# Replacements in a minibinder against a pyrroline-5-carboxylate reductase domain protein

The target was pyrroline-5-carboxylate reductase catalytic N-terminal domain-containing protein.

Target sequence: MKINIVGPGNMGRAIATRALTGGHGVCLVHPDAERGRAAAAELKQRFPDGDADSATTTQAADMTVLALPYDTSLEVARSARATLSGQVVVDICNPVDFTTMDSRVTPADTSAAEQIQQTLGTDAMVVKAFNTTFAGLLATGEGHGFPLDVLVAGDHSSAKAKVAELISSGAMRPLDVGPLRRARELEALGFLHISVQQPLELNWQSAIKILP

Starting binder sequence: RKLTDEEKADIAKLLMKTILQIHPFTKVRYDPDKQEIHVTNPQGVKKILDLDELIALVKKKLGLDTEDEIAELPYSIQLRFVLEDYVYDQLPNF

Predicted complex (target, then binder):
């Protein structure tokens, strides 16, 4: 697949690393061309035979990952709606009130993923994924000797299958947790996982795993 | 043109939000008299960020020319990317 990674921060680079490990092509999207080129160059150094390039705007692709904070994800979805048409759009954000660490910032009875889908209308297929996984472990695809579990929610079985292909090809275990409204629970779980890092002294080295 | 005190405070709030998103559990405080953002990580390491230096960087990167562009700056997608880059550059491993 060809995959846009919008926002080449820690999570964006970790997902790009998994995509390149799986033999997919990536485009690092950043409005500053120098920043996008630097991110792509860093990936090409680690994956010399890999397909990694950059752009200042979202490109035509099979999939776009919004590796962005909640507010920025919504604004990029609005501004790039036409380019995102026909694509799988992956929301990875945790809509946490980081000032208080006591609540999420999403309106009652919705989720960030559902709001992004509403913004895109029927033009794109939104999938919630990666929000319960931290960038350090995600870059390796494993934690504590086990492949990472990546929980996947969405309303389109074909879109979830493409995200599962990305996850599986990156040496991780995709788990389909149901329709897109399950993003409410995934975002609550992501918030819980973030909130316990300091009091449990986990140092972002913990992972969420469903044991059979 | 120069940003108003209110526009600067809005950018400071957005910078503090961006810091907390990248480095959760940091303590952030805006000093409007000094135009400084004071940042302390959980280990007690401190950093002071100059808001006027950040604003100058933003104006340069975005090429802001008109009153409408300046007034909309706190809501710009491009500003959010510039702020994220700035936090990674100034607070690596924080």
């Amino acid at each position: 697949m060809k995959i846009n990674i919008v926002g080449p921060g820690n999570m964006g680079r970790a997902i790009a690393t998994r995509a390149l490990t799986g033999g997919h092509g990536v485009c690092l999207v950043h409005p500053d061309a120098e920043r996008g080129r630097a991110a792509a160059a860093e990936l090409k150094q680690r994956f010399p035979d890999g397909d990694a390039d950059s752009a200042t705007t979202t490109q035509a692709a099979d999939m776009t990952v919004l590796a962005l904070p909640y507010d920025t994800s919504l604004e990029v979805a609005r501004s790039a709606r036409a380019t995102l048409s026909g694509q799988v759009v992956v929301d990875i954000c945790n809509p946490v009130d980081f000032t208080t660490m006591d609540s999420r910032v999403t309106p009652a009875d919705t989720s960030a993923a559902e709001q992004i889908q509403q913004t895109l209308g029927t033009d794109a297929m939104v999938v919630k994924a990666f929000n319960t996984t931290f960038a350090g472990l995600l870059a390796t695809g494993e934690g504590h000797g086990f492949p990472l579990d990546v929980l996947v929610a969405g309303d389109h079985s074909s879109a979830k299958a493409k995200v599962a292909e990305l996850i599986s090809s990156g040496a991780m275990r995709p788990l389909d947790v149901g329709p897109l409204r399950r993003a409410r629970e995934l975002e609550a779980l992501g918030f819980l996982h973030i909130s316990v890092q300091q009091p449990l002294e986990l140092n972002w080295q913990s992972a969420i795993k469903i044991l059979p | 043109r120069k940003l108003t005190d209110e526009e600067k405070a809005d950018i400071a709030k957005l910078l503090m939000k961006t810091i907390l998103q990248i480095h959760p559990f940091t303590k952030v405080r805006y000093d409007p008299d000094k135009q400084e953002i004071h940042v302390t990580n959980p280990q007690g390491v401190k950093k002071i960020l100059d808001l006027d230096e950040l604003i100058a960087l933003v104006k340069k990167k975005l090429g802001l020319d008109t009153e409408d562009e300046i007034a909309e700056l706190p809501y710009s997608i491009q500003l959010r990317f510039v702020l994220e880059d700035y936090v990674y550059d100034q607070l690596p491993n924080f």

Nothing was measured in a lab: every structure and every effect described here was a computational prediction.

## Mutant 1: I77R

With I77R in place, the starting design, which served as the first template, was predicted to be by far the better binder. Ile77, in the binder's fourth helix, had rested against Glu75 and Val76 on a target helix. The arginine version could not be placed on the target with confidence, so there were no new contacts to inspect. Although arginine could in principle pair with Glu75, the likely reading was that this spot needed a compact, nonpolar side chain. Ile77 stayed.

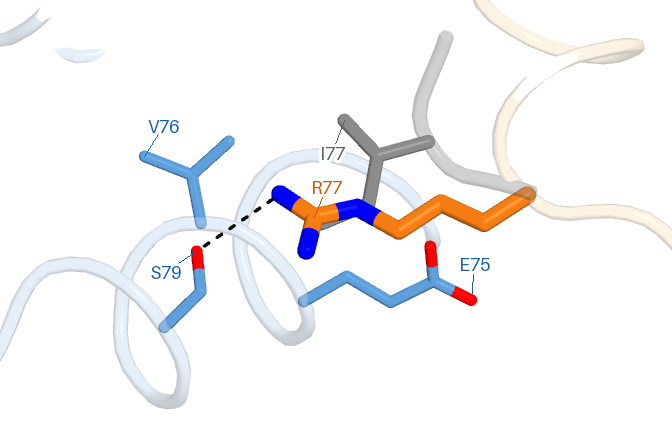
I77R, with the old side chain in gray, the new one in orange, and target residues Glu75, Val76 and Ser79 in blue. These views use one predicted model apiece and draw its polar contacts as dashes; the discussion ignores those that don't recur across predictions.

## Mutant 2: Q21E

Swapping in Q21E gave a stronger predicted binder. Gln21, in the binder's first helix, had lain against the target's Pro69 and Phe98, and the similarly shaped glutamate kept both contacts. It also brought a negative charge near the target's Asp71, which would ordinarily be a cost. Elsewhere, binder Gln78 gained a contact with target Pro31, so a small change in seating may have helped, but the local contacts did not explain the gain. This mutant became the template.

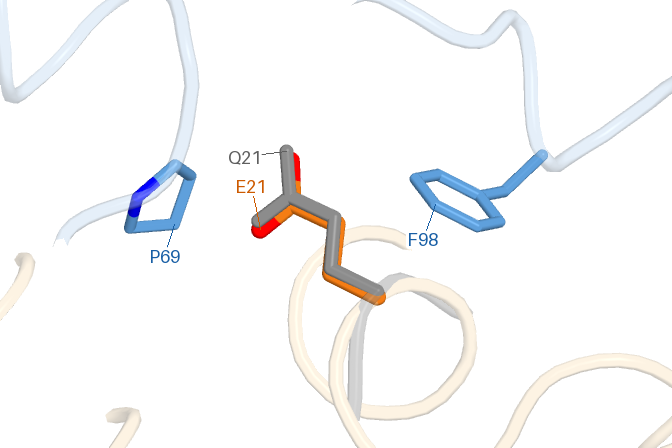
Q21E beside the target's Pro69 and Phe98.

## Mutant 3: D68G and Y75S

D68G with Y75S left modelled binding about unchanged. Neither binder position, 68 in the third helix or 75 in a loop, held a lasting contact with the target before or after. Binder Glu84 settled against target Pro69 while binder Gln78 let go of Pro31, apparently to little net effect. Neither replacement was kept.

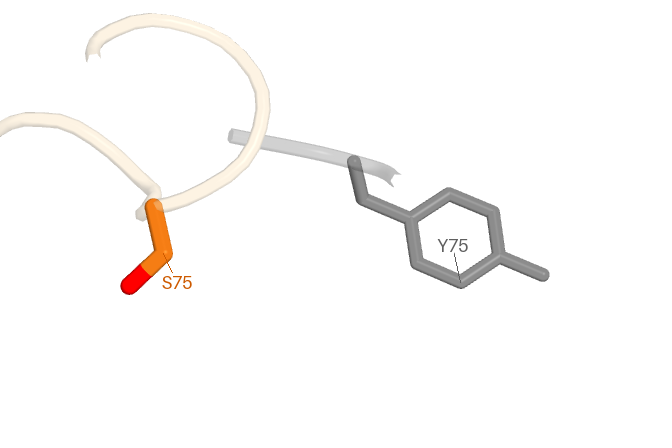
Y75S, with the old binder laid onto the new pose and no target residue close enough to draw.

## Mutant 4: E21D and F81H

The predicted affinity of the E21D and F81H mutant came out far behind the template's, and no reliable binding pose emerged. Binder Glu21 had touched the target's Pro69 and Phe98, while Phe81, in the fourth helix, had nestled among the target's Gly7, His30, Pro31 and Leu68. Aspartate has a shorter reach than glutamate, and histidine is smaller and more polar than phenylalanine. Either could have spoiled the packing, and both were dropped.

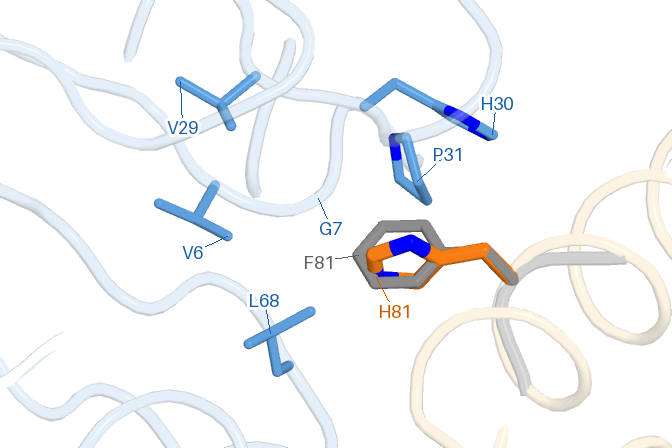
F81H laid onto the earlier design's pose, with target Val6, Gly7, Val29, His30, Pro31 and Leu68.

## Mutant 5: P24A and K61F

There was reason to expect weaker binding from P24A with K61F. In a binder loop, Ala24 still met the target's Phe98 and Trp204, as proline had. In the second helix, Lys61 gave up its salt bridge to target Asp32, and the phenylalanine leaned on Pro31 and Asp32 instead. Binder Arg80 also gained a hydrogen bond to target Thr72. The cost may have come from the lost charge pair, a more flexible loop, or both. The template was retained.

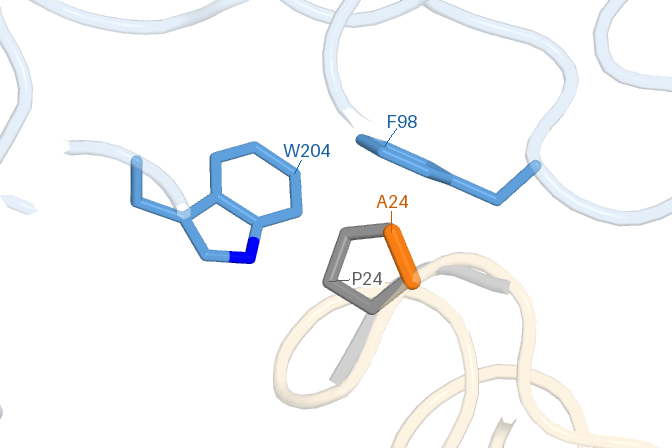
P24A next to the target's Phe98 and Trp204.

## Mutant 6: F81Y and Y88D

Once F81Y and Y88D were introduced, the template was computed to be much the better binder. In the template, Phe81 filled its pocket, and Tyr88, further along the same helix, lay over target Gly9 and Asn10 and hydrogen bonded to the Asn10 backbone. The mutant yielded no trustworthy complex. An extra hydroxyl in a snug pocket or a short acid in place of a broad ring could each have been responsible. The pair was discarded.

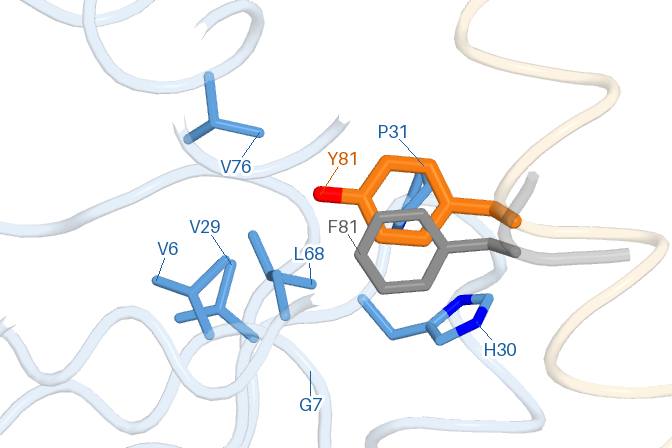
F81Y among target Val6, Gly7, Val29, His30, Pro31, Leu68 and Val76.

## Mutant 7: F25M

Putting in F25M left a far weaker predicted binder. From its binder loop, Phe25 had reached the target's Met101, Ser195, Gln198 and Trp204. Methionine held on to only Gln198 and Trp204, and binder Gln78 lost its contact with target Pro31. Because this replacement came alone, it suggested that hydrophobicity was not enough here: a flexible chain seemed unable to fill the space as a flat ring did. Phe25 stayed.

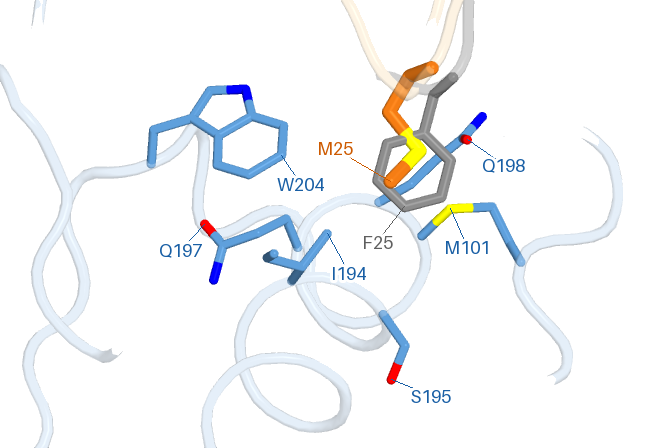
F25M with target Met101, Ile194, Ser195, Gln197, Gln198 and Trp204.

## Mutant 8: V82I

V82I made essentially no difference to computed binding. Although it sat next to Phe81 in the binder's fourth helix, neither valine nor isoleucine engaged the target consistently. Neighbours in a helix point about 100 degrees apart, so the added carbon presumably faced away from the pocket. The replacement was not carried forward.

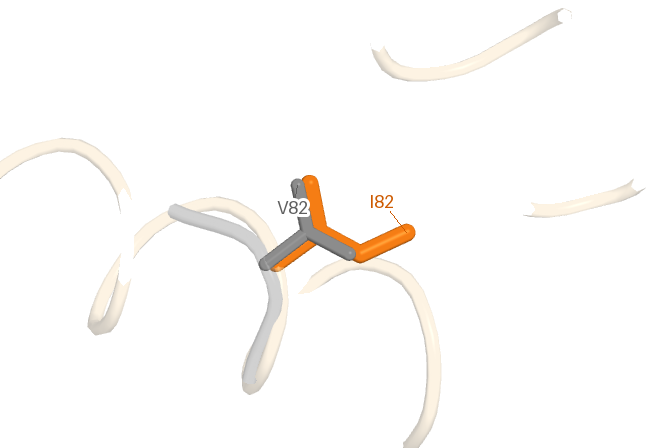
V82I, with no target residue near enough to be shown.

## Mutant 9: P24A and F81L

Set against the template, P24A with F81L fell far behind in predicted affinity. Binder Pro24 had sat against target Phe98 and Trp204, and Phe81 against Gly7, His30, Pro31 and Leu68, but the mutant's placement was too uncertain to assign contacts. P24A had been compatible with a defined pose in mutant 5, which cast suspicion on the loss of the ring at 81, though F81L was not tested alone. Both were dropped.

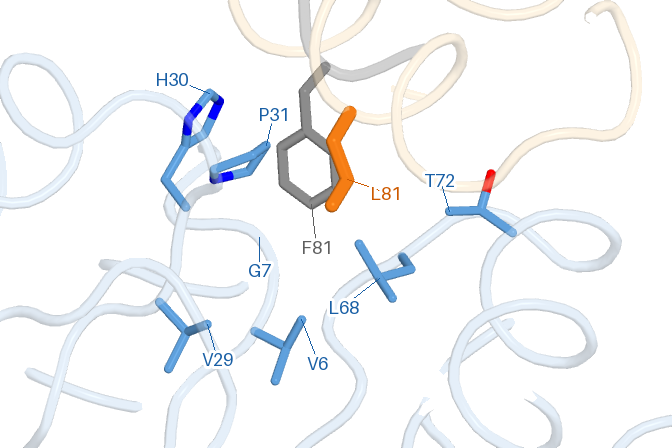
F81L surrounded by target Val6, Gly7, Val29, His30, Pro31, Leu68 and Thr72.

## Mutant 10: D85Q

The prediction for D85Q gave reason to expect much weaker binding. Asp85, in the binder's fourth helix, had hydrogen bonded to target His30 and lain against Arg35 in a salt bridge. With glutamine, no dependable pose was found. Glutamine can still form hydrogen bonds, but it is longer and neutral, so the charge, the short reach or both probably mattered. Asp85 was retained.

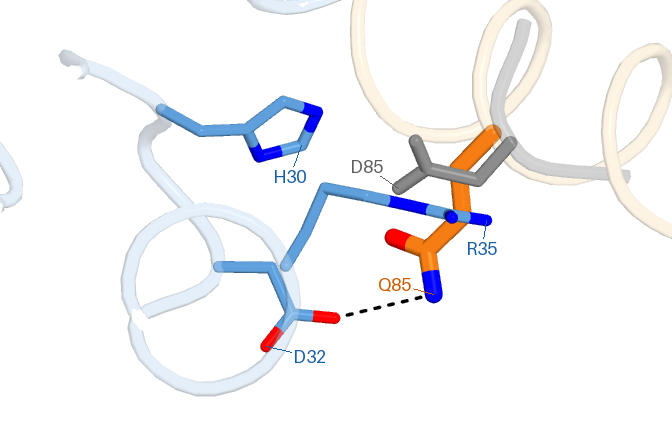
D85Q near the target's His30, Asp32 and Arg35.

## Mutant 11: I77V and E84M

With I77V and E84M in the fourth helix, the template was predicted to be outperformed. Val77 kept the contacts with target Glu75 and Val76 and added Thr72. Glu84 had only grazed target Pro69, whereas Met84 settled onto both Pro8 and Pro69, whose nonpolar rings plausibly suited methionine better than a carboxylate.

Other contacts shifted too. Binder Leu73, Pro74 and Arg80 picked up target Pro31, Ser79 and Pro69, respectively, while binder Tyr88 lost its hold on Asn10. The benefit could not be assigned to either replacement alone, and both went into the new template.

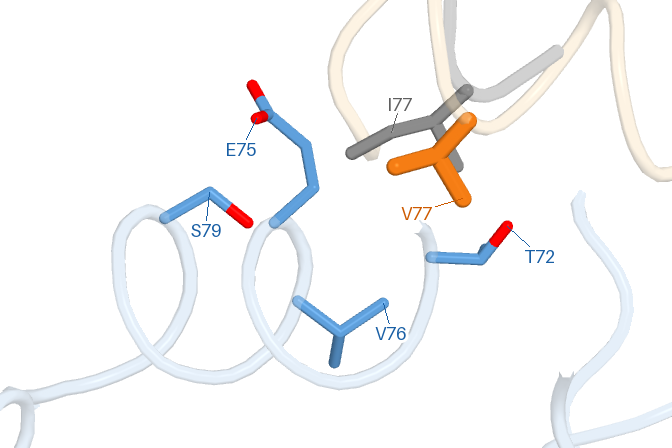
I77V alongside target Thr72, Glu75, Val76 and Ser79.

## Mutant 12: P74L and Y75S

Swapping P74L and Y75S into the loop before the fourth helix produced a stronger modelled binder. Pro74 had touched target Ser79, but Leu74 found no steady partner, and Ser75 merely brushed target Glu75 where tyrosine had made no lasting contact. Binder Tyr88 gained target Pro8, and binder Asp85 came near the like-charged Asp32. Meanwhile, binder Leu73 and Gln78 left target Pro31, and Arg80 left Pro69.

These contacts offered no clear explanation, although removing a proline may have let the helix seat differently. Both replacements were carried forward into the template.

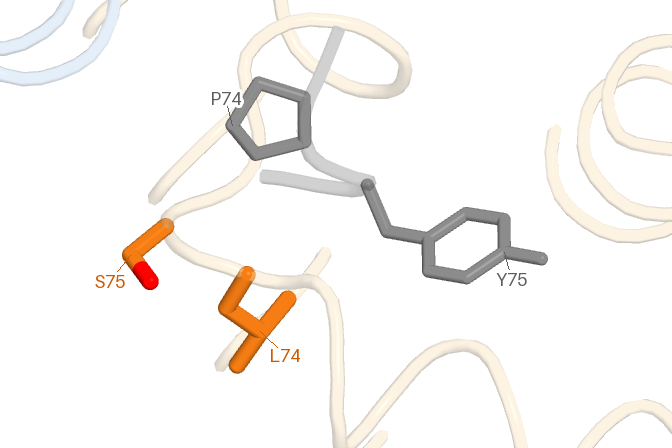
P74L and Y75S, with the old binder laid onto the new pose and no target residue within drawing range.

## Mutant 13: L20M and M84H

L20M with M84H weakened predicted binding. In the binder's first helix, Met20 kept leucine's contact with target Phe98 and added Thr99, while His84 touched Pro8 and Pro69 just as methionine had. No partner was lost, so the contacts alone did not account for the drop. A polar, less adaptable histidine may have suited the prolines less well, but a cost from L20M was also possible. The template stood.

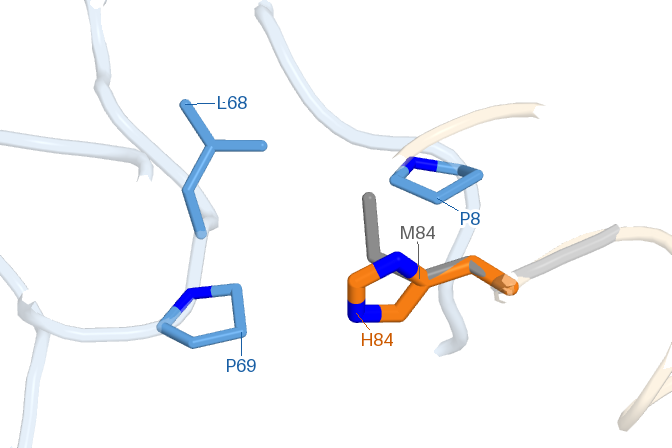
M84H with the target's Pro8, Leu68 and Pro69.

## Mutant 14: F25I and F81Y

The computed affinity of the F25I and F81Y mutant trailed the template's. Like methionine earlier, Ile25 kept target Gln198 and Trp204 but lost Met101 and Ser195. Tyr81 preserved the phenylalanine's packing and added hydrogen bonds to the target backbone at Gly7 and Val29. Binder Tyr88 slipped off target Pro8, and Asp85 moved away from target Asp32.

The missing ring at 25 was a plausible cause. Tyrosine evidently could be modelled into the pocket at 81 in this template, though whether it helped or hurt remained unresolved. Neither replacement was kept.

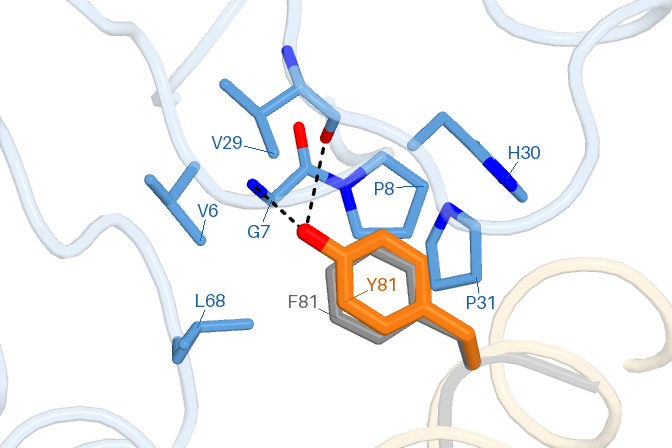
F81Y amid target Val6, Gly7, Pro8, Val29, His30, Pro31 and Leu68.

## Mutant 15: K61R and Y88K

K61R with Y88K was expected to make binding neither stronger nor weaker. Binder Arg61 lost lysine's salt bridge to target Asp32 and remained near the positive Arg35. Lys88 exchanged tyrosine's packing against target Pro8 and Gly9 for a hydrogen bond to the Pro8 backbone, close to the like-charged Arg13. Binder Asp85 also drew away from Asp32. Either gains offset losses or both positions were fairly tolerant. The template did not change.

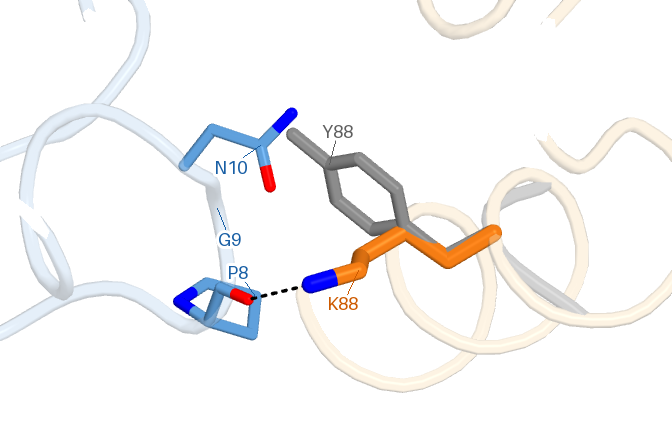
Y88K beside target Pro8, Gly9 and Asn10.

## Mutant 16: D85P

Against D85P, the template remained the better predicted binder by a wide margin. The mutant could not be docked convincingly. Proline had no group to reproduce the aspartate's bonds to target His30 and Arg35, and it may also have distorted the helix. Together with D85Q, this pointed to a need for the acidic side chain itself. Asp85 stayed.

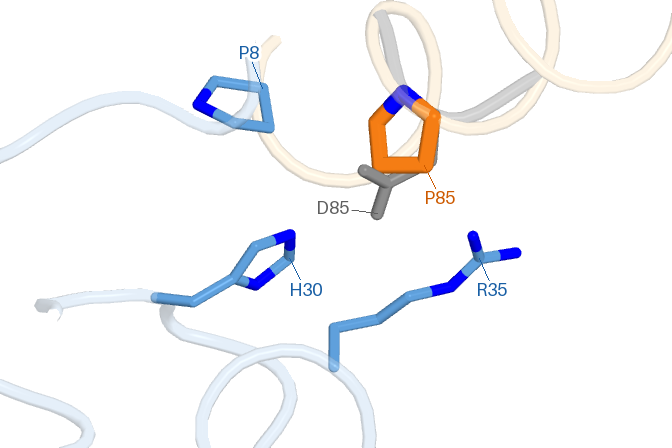
D85P laid onto the earlier design's pose, with target Pro8, His30 and Arg35.

## Mutant 17: F25Y

Introducing F25Y left a binder predicted to be about as good as the template. Tyr25 kept the ring's packing against target Met101, Gln198 and Trp204, and traded packing against Ser195 for hydrogen bonds to the backbone of Ile194 and Ser195. This fitted a preference for an aromatic residue, with the new bonds perhaps only repaying the cost of stripping water from the hydroxyl. Phe25 was retained.

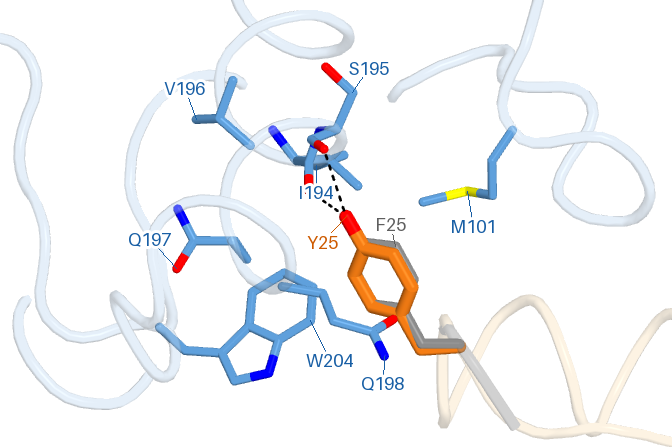
F25Y with target Met101, Ile194, Ser195, Val196, Gln197, Gln198 and Trp204.

## The resulting design

The best design was mutant 12, which carried Q21E, P74L, Y75S, I77V and E84M. It was predicted to bind far better than the starting design, and its interface was modelled with confidence.

Final binder sequence: RKLTDEEKADIAKLLMKTILEIHPFTKVRYDPDKQEIHVTNPQGVKKILDLDELIALVKKKLGLDTEDEIAELLSSVQLRFVLMDYVYDQLPNF

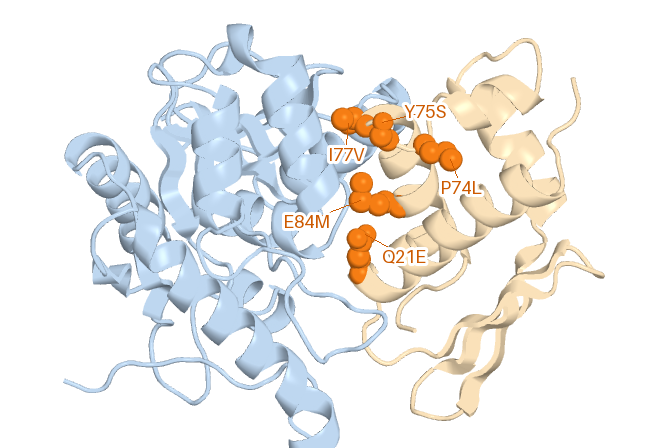
The whole final complex, with the target in pale blue, the binder in pale orange and side chains that differ from the start as orange spheres.

## What this target wanted from a binder

Along the binder's fourth helix, the predictions favored phenylalanine at 81, in the pocket formed by target Gly7, Pro8, His30, Pro31 and Leu68, and aspartate at 85, facing His30 and Arg35. They also favored the combination of a small nonpolar valine at 77, against target Glu75 and Val76, and methionine at 84, over Pro8 and Pro69.

On the first helix and the following loop, they favored an aromatic ring at 25, either phenylalanine or tyrosine, against target Met101, Gln198 and Trp204. Binder Leu20, Glu21 and Pro24 gathered around target Phe98, with glutamate preferred to glutamine at 21. Salt bridges linked binder Lys17 and Arg80 to target Asp71, Lys61 to Asp32, and Asp89 to Arg35, although none of these was tested in isolation. Leu74 and Ser75 together improved predicted binding despite making almost no contact.

The clearest things to avoid were arginine at 77, methionine at 25, and glutamine or proline at 85. Evidence from paired replacements also argued, less directly, against histidine or leucine at 81, isoleucine at 25, alanine at 24, histidine at 84 and aspartate at 88.